Biochemist: The target is a bacterial reactive intermediate/imine deaminase.

Target sequence: MKKAVVTDKSPKAIGPYSQAVKISDLVFVSGQIGNDPKTGEMVKGGINVQTRQVLKNLNEVLKAAGTAEKNVLKVTVYLTNMEDFPVVNGIYGKFFSEPYPARATVQVTRLPKDAIIEIECIAYKSSSHGHADDEGCCGGCC

Starting minibinder: QIKISDEELERLYNERMAEIDEKYFIGEVEGYAEAGEKLYKEFLKKYGKQKKKVKKLFNYYIN

Here is the predicted structure of the unmutated complex.
């Protein structure tokens, strides 16, 4: 049975979607854009600032789901300009650690609220103790 | 105002930006954005003879 994840530390769900949904050991996080949950507005600044806000929003949803960035399995990055990818990749690489999530990056014509980046992810939520501790597992969730 | 080579200007930019990147965690978006804007204004003041290069370097911050 799926369960919704809700937090006021990431932008509210203002339509027919959840910030994330949990089922068994999996968490499915909705695409995040660079709006500030306190103001409801896009953060002022370019791709550097918006990417940081997107990752902040994503991280707050992961925490509310009872997991963390180290347990992220799959990421999809949406850009309106692929030339931003090297900048995004640099910030992304500081947020995640090895082993990195599986990833797709695509350029799209337009994003909600005219955002320039959106990121969604699938994460693992540990449900038991006694898993193997090697780095080949999803951050201690095995 | 000071004029230096474009290569030295970019080196100083990278050095100062690395300091800002190190200082702020990902979640400190407001502080990061403010620090970048402050540095941009400092560069425009110091290296105003190279305004086009300064704006190009800071493009990812100010847009």
């Amino acid at each position: 049975m799926k369960k919704a994840v809700v937090t006021d530390k990431s932008p509210k769900a203002i339509g027919p979607y959840s910030q994330a949904v949990k089922i068994s050991d999996l968490v499915f996080v909705s695409g995040q854009i660079g709006n500030d949950p306190k103001t409801g507005e896009m953060v002022k600044g370019g791709i550097n600032v918006q990417t940081r806000q997107v990752l902040k929003n994503l991280n707050e949803v992961l925490k509310a789901a009872g997991t963390a960035e180290k347990n992220v399995l799959k990421v999809t990055v949406y850009l309106t300009n692929m030339e931003d990818f090297p900048v995004v990749n640099g910030i992304y690489g500081k947020f995640f650690s090895e082993p990195y999530p599986a990833r797709a990056t695509v350029q799209v014509t337009r994003l909600p609220k005219d955002a320039i980046i959106e990121i969604e992810c699938i994460a693992y939520k540990s449900s038991s103790h006694g898993h193997a501790d090697d780095e080949g597992c999803c951050g201690g969730c095995c | 105002q000071i004029k230096i080579s474009d290569e030295e200007l970019e080196r100083l930019y990278n050095e100062r930006m690395a300091e800002i990147d190190e200082k702020y965690f990902i979640g400190e978006v407001e502080g990061y954005a403010e620090a970048g804007e402050k540095l941009y204004k400092e560069f425009l003041k110091k290296y105003g003879k190279q305004k086009k290069k300064v704006k190009k370097l800071f493009n990812y911050y100010i847009n």

Structural biologist: None of these binders has been made or assayed, so all structures and binding effects are predictions.

Biochemist: What does Y60L do in the binder's third helix?

Structural biologist: It is predicted to be tolerated, with no real gain, so the parent stays. Tyr60 rests against target Ile47 and Val87 and forms backbone hydrogen bonds with Ile47 and Asn48. Leucine keeps only a bond to Asn48, which suggests the ring is dispensable.

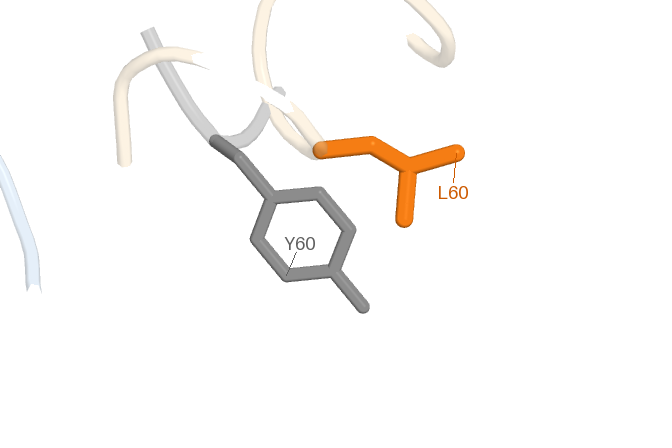
Y60L, with the old binder overlaid on the new pose, the old side chain gray and the new orange; target residues, otherwise blue, are too distant to appear. Each close-up shows one of several predicted models, with close polar atoms joined by dashes; a bond that most other predictions lack is treated as absent in the text.

Biochemist: What about G27S, K53M and F58Y together?

Structural biologist: This variant is predicted to bind far better and becomes the parent. In the loop, Ser27 keeps glycine's backbone hydrogen bond to target Lys56, while binder positions 53 and 58 make no lasting contact before or after. Binder Phe25 gains a backbone hydrogen bond to target Arg52 and contact with Lys94, and binder Ile26 reaches Lys56, though Ala33 leaves target Val49. The loop may sit better, but no single swap can take the credit.

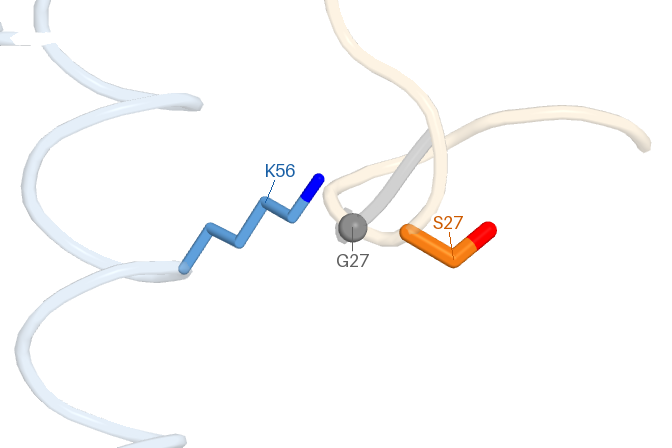
G27S beside target Lys56.

Biochemist: And A33V, in the second helix?

Structural biologist: Predicted binding is about unchanged, and the swap is not kept. The larger valine reaches target Val49, but binder Phe25 and Ser27 lose their backbone hydrogen bonds to target Arg52 and Lys56. The gain and losses may cancel.

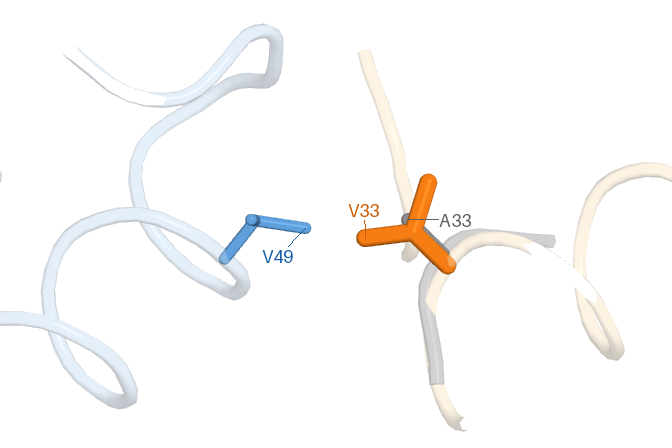
A33V beside target Val49.

Biochemist: How do D21P, I26L and E28D fare?

Structural biologist: They are predicted to impair binding severely. In the parent, Asp21 forms salt bridges with target Arg52 and Lys94, Ile26 nestles among target Arg52, Leu55, Lys56 and Phe95, and Glu28 has no stable partner. The variant cannot be placed reliably. Proline removes a charge and could distort the first helix, but its share of the damage is unknown.

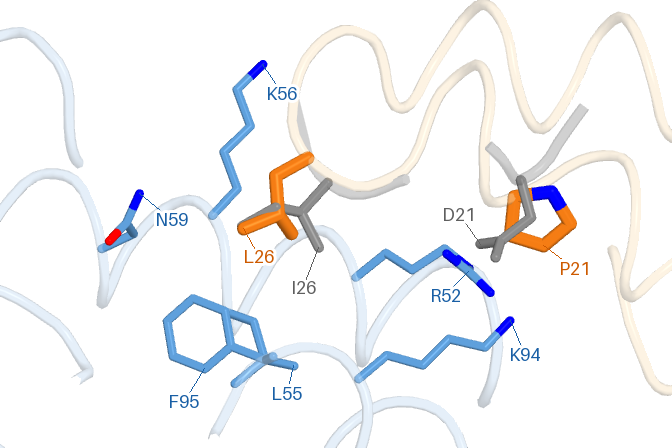
I26L and D21P with target Arg52, Leu55, Lys56, Lys94 and Phe95.

Biochemist: What happens with Y61H?

Structural biologist: The variant is predicted to bind far worse. Binder Tyr61 only grazes target Asn48 and Val49, yet histidine leaves no dependable binding arrangement. The contacts don't explain this; perhaps tyrosine supports the third helix's position.

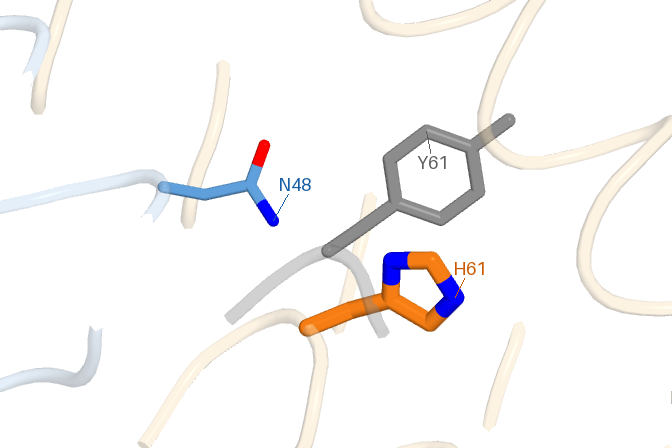
Y61H near target Asn48.

Biochemist: And E28D by itself?

Structural biologist: It is predicted to improve binding, and it joins the parent. Neither acid holds a steady target contact, so the cause is unclear, though the shorter aspartate may suit the loop's shape. This points toward D21P or I26L as the trouble in the earlier combination.

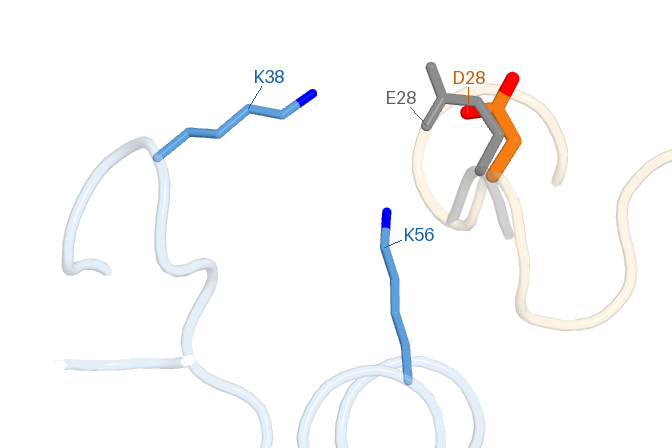
E28D with target Lys38 and Lys56.

Biochemist: What do I26Y, V29I and K49G do?

Structural biologist: Together they are predicted to be very damaging. Binder Ile26 and Val29 both lie against target Arg52 and Lys56, with Val29 also meeting Gln53, while binder Lys49 has no regular contact. No convincing complex emerges afterward. Larger side chains may crowd the target helix, or glycine may loosen the binder.

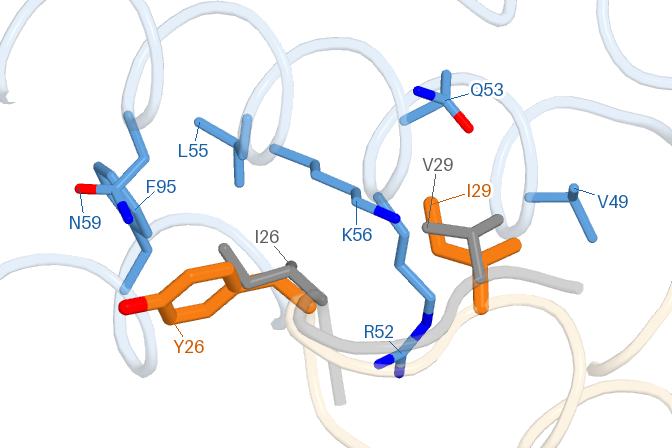
I26Y and V29I with target Arg52, Gln53, Leu55, Lys56 and Phe95.

Biochemist: How about V29L, Y61F and I62V?

Structural biologist: Predicted binding is much worse. Leu29 touches the same target residues as valine, and Phe61 gains a backbone hydrogen bond to target Asn48. However, Val62 loses isoleucine's backbone bond to target Gly46 and merely brushes Asn48 and Val49. Binder Tyr32 trades contact with Val49 for a hydrogen bond to target Arg52, and Asp21 adds packing against target Lys94. These conservative swaps may shift how the helices sit.

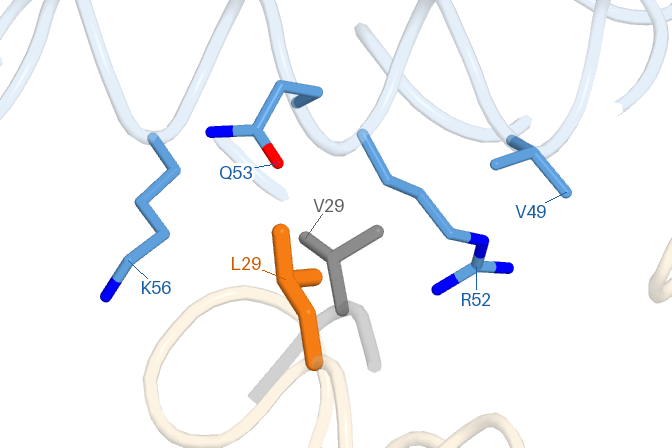
V29L with target Val49, Arg52, Gln53 and Lys56.

Biochemist: What of E22A, V29D and I62L?

Structural biologist: They are predicted to impair binding greatly, leaving the binder's placement uncertain. Alanine cannot form Glu22's salt bridge with target Lys94, and aspartate puts a charge where Val29 provides nonpolar packing. Leucine might also disturb Ile62's backbone bond to target Gly46.

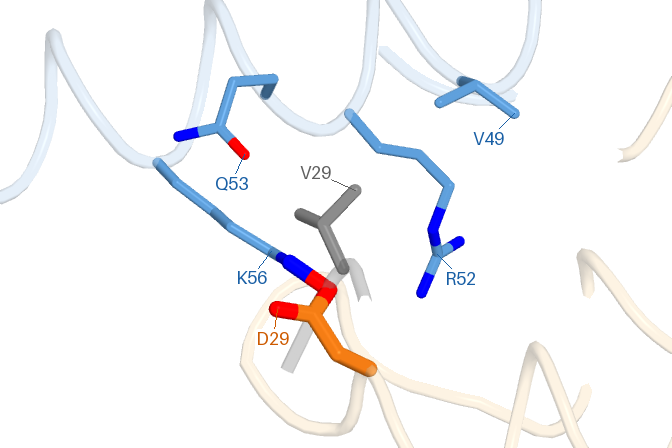
V29D with target Val49, Arg52, Gln53 and Lys56.

Biochemist: And K23I, F25D and K49V?

Structural biologist: This variant is predicted to bind far worse, with no trustworthy pose. Neither binder lysine engages the target steadily, whereas Phe25 lies against target Lys94 and Phe95 and bonds to Arg52 through the backbone. Losing the ring is the likeliest cause, although this variant doesn't isolate it.

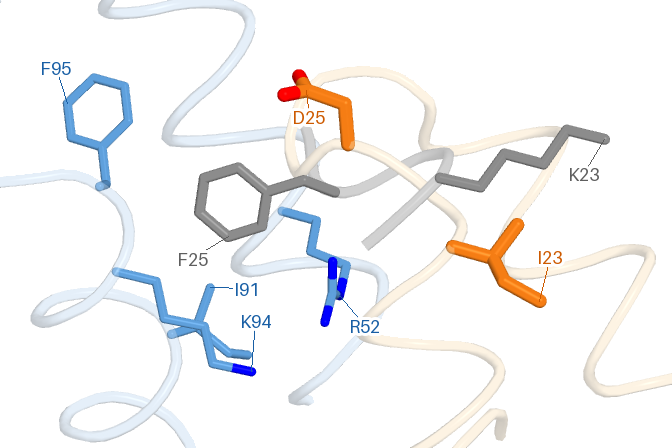
F25D and K23I with target Arg52, Ile91, Lys94 and Phe95.

Biochemist: What if F25D comes with V29H?

Structural biologist: The pair is predicted to be highly damaging, and the complex is poorly defined. Both swaps put polar groups in place of hydrophobic ones, plausibly weakening the packing against target Phe95 and along Arg52, Gln53 and Lys56.

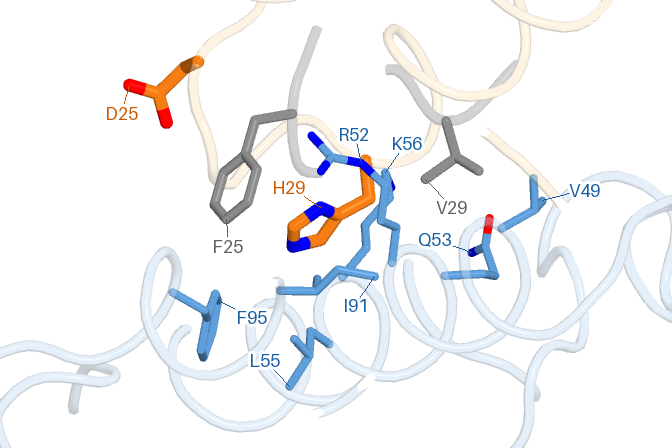
V29H and F25D with target Arg52, Gln53, Lys56 and Phe95.

Biochemist: How do D21W and F25L compare with the parent?

Structural biologist: Binding is predicted to be far worse, with no clear placement. Tryptophan cannot reproduce Asp21's salt bridges to target Arg52 and Lys94. Leucine stays hydrophobic but may fit target Phe95 less well than a flat ring does.

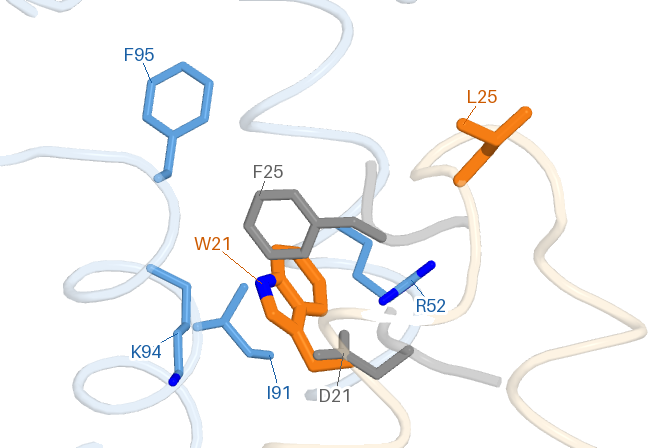
D21W and F25L with target Arg52, Ile91, Lys94 and Phe95.

Biochemist: What about F25V and N63L?

Structural biologist: These are predicted to impair binding sharply, and the pose becomes unreliable. Valine may be too short to reach Phe25's partners, target Lys94 and Phe95. The binder's terminal Asn63 bonds to target Gly46 backbone to backbone, which leucine could do in principle, but either swap may contribute.

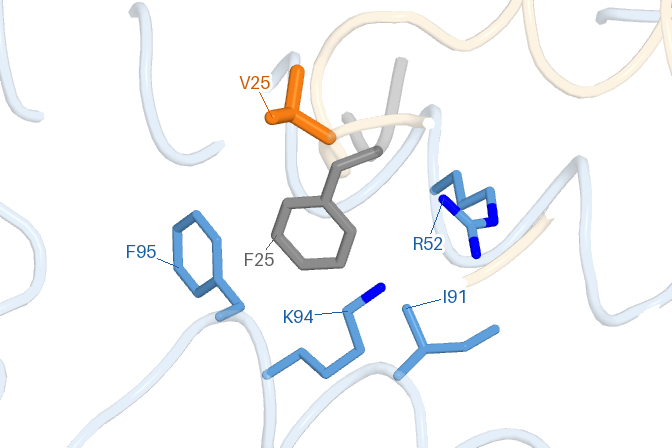
F25V with target Arg52, Ile91, Lys94 and Phe95.

Biochemist: And D21G with E22K?

Structural biologist: That variant is predicted to bind much worse and has no credible docking. The parent's acids both pair with target Lys94, and Asp21 also with Arg52. Removing one charge and reversing the other probably turns attraction into repulsion, and glycine may weaken the helix too.

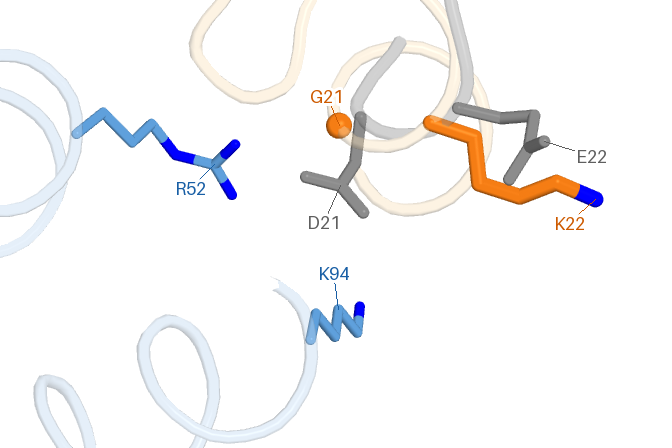
D21G and E22K with target Arg52 and Lys94.

Biochemist: What comes of A33V with K49P?

Structural biologist: The combination is predicted to be advantageous and becomes the parent. Val33 reaches target Val49, which alanine does not, while binder Ile26 loses touch with target Leu55. Binder position 49 has no steady contact either way, though proline may stiffen its loop. A33V alone is neutral in an earlier parent, so the gain may come from proline or from the swaps acting together.

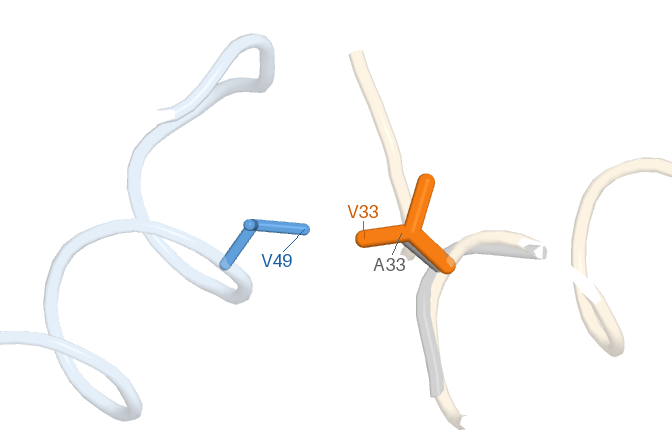
A33V beside target Val49.

Biochemist: What does F25D do alone?

Structural biologist: It is predicted to be severely damaging. Asp25 retains none of phenylalanine's contacts with target Arg52, Lys94 and Phe95. Binder Ile26 exchanges target Lys56 for Lys94, and binder Ser27 settles against Lys56. The ring appears to anchor the loop in a way a small, charged side chain cannot, even with basic target residues nearby.

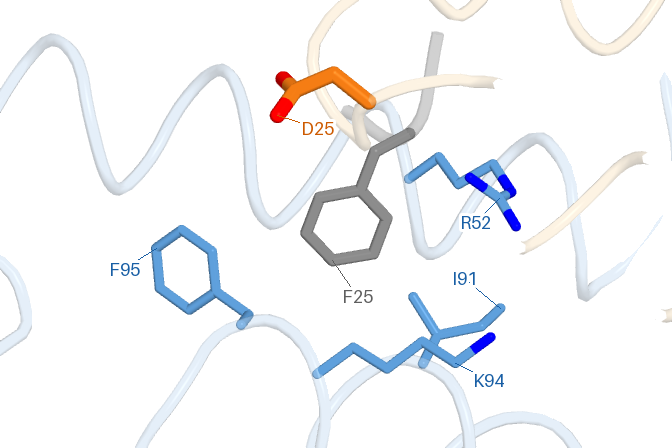
F25D with target Arg52, Ile91, Lys94 and Phe95.

Biochemist: How about E30W and Y32W?

Structural biologist: The variant is predicted to bind worse. Glu30 only skims target Lys38, whereas Trp30 hydrogen-bonds to target Asp36. Trp32 still lies against target Val49 and Arg52, but simple contact replaces tyrosine's hydrogen bond to Asn48. Binder Tyr60 gains a backbone bond to Asn48, while Phe25 and Asn63 lose theirs to target Arg52 and Gly46. The bulky rings may nudge the binder out of position.

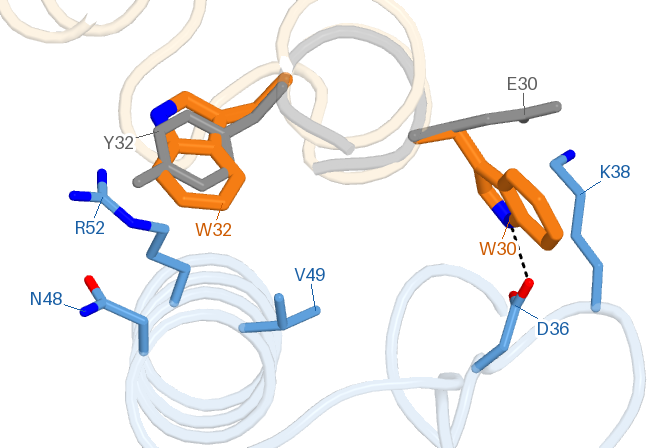
Y32W and E30W with target Asp36, Lys38, Asn48, Val49 and Arg52.

Biochemist: And E22W, F25Y and Y32E?

Structural biologist: They are predicted to impair binding heavily, with no dependable pose. The swaps remove the acid facing target Lys94, add a hydroxyl to the ring beside target Phe95, and take away the ring lying on target Val49 and Arg52. Any of these could matter.

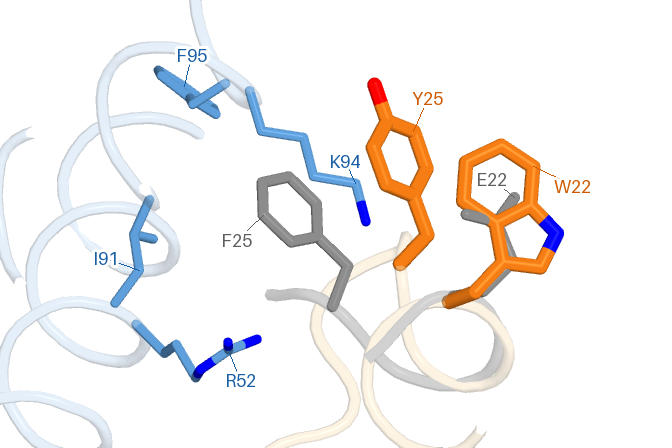
F25Y and E22W overlaid on the parent's pose, with target Arg52, Ile91, Lys94 and Phe95.

Biochemist: Which design is best overall?

Structural biologist: The one carrying G27S, E28D, A33V, K49P, K53M and F58Y. It is predicted to bind far better than the start, and its interface is modelled with confidence.

Final sequence: QIKISDEELERLYNERMAEIDEKYFISDVEGYVEAGEKLYKEFLKKYGPQKKMVKKLYNYYIN

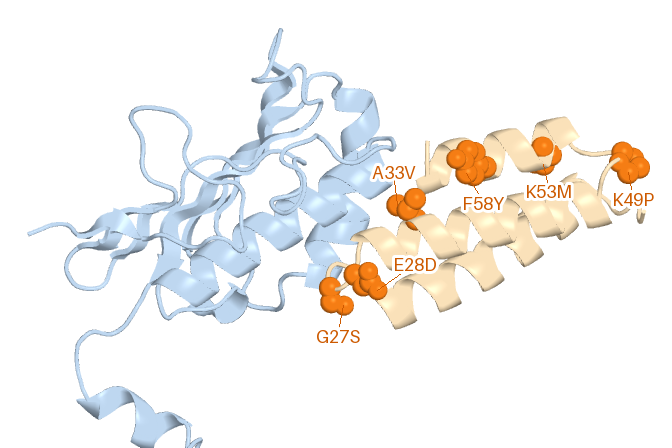
The final complex, with the target pale blue, the binder pale orange and side chains that differ from the start as orange spheres.

Biochemist: So what does this target want from a binder?

Structural biologist: The predictions favor acids at binder positions 21 and 22, facing target Lys94, with Asp21 also reaching Arg52. Beside them they favor hydrophobic packing: Phe25 against target Lys94 and Phe95, Ile26 against target Arg52, Lys56 and Phe95, and a compact Val29 against target Arg52 and Gln53. Arginine and lysine have long nonpolar stems as well as charged tips, which may explain why both kinds of partner suit them.

Binder Tyr32 and Val33 cover target Val49, with the tyrosine also hydrogen-bonding to Asn48. The backbone of binder Ile62 and Asn63 holds target Gly46. Binder Tyr60, against target Val87, tolerates leucine.

The clearest things to avoid are aspartate at binder position 25 and histidine at 61. Combined swaps also argue, less directly, against removing the acids at 21 and 22, putting polar residues at 29, or adding bulk at 26, 29, 30 and 32. Every predicted improvement includes a loop swap that adds no target contact of its own, so the residues shaping the binder deserve attention too.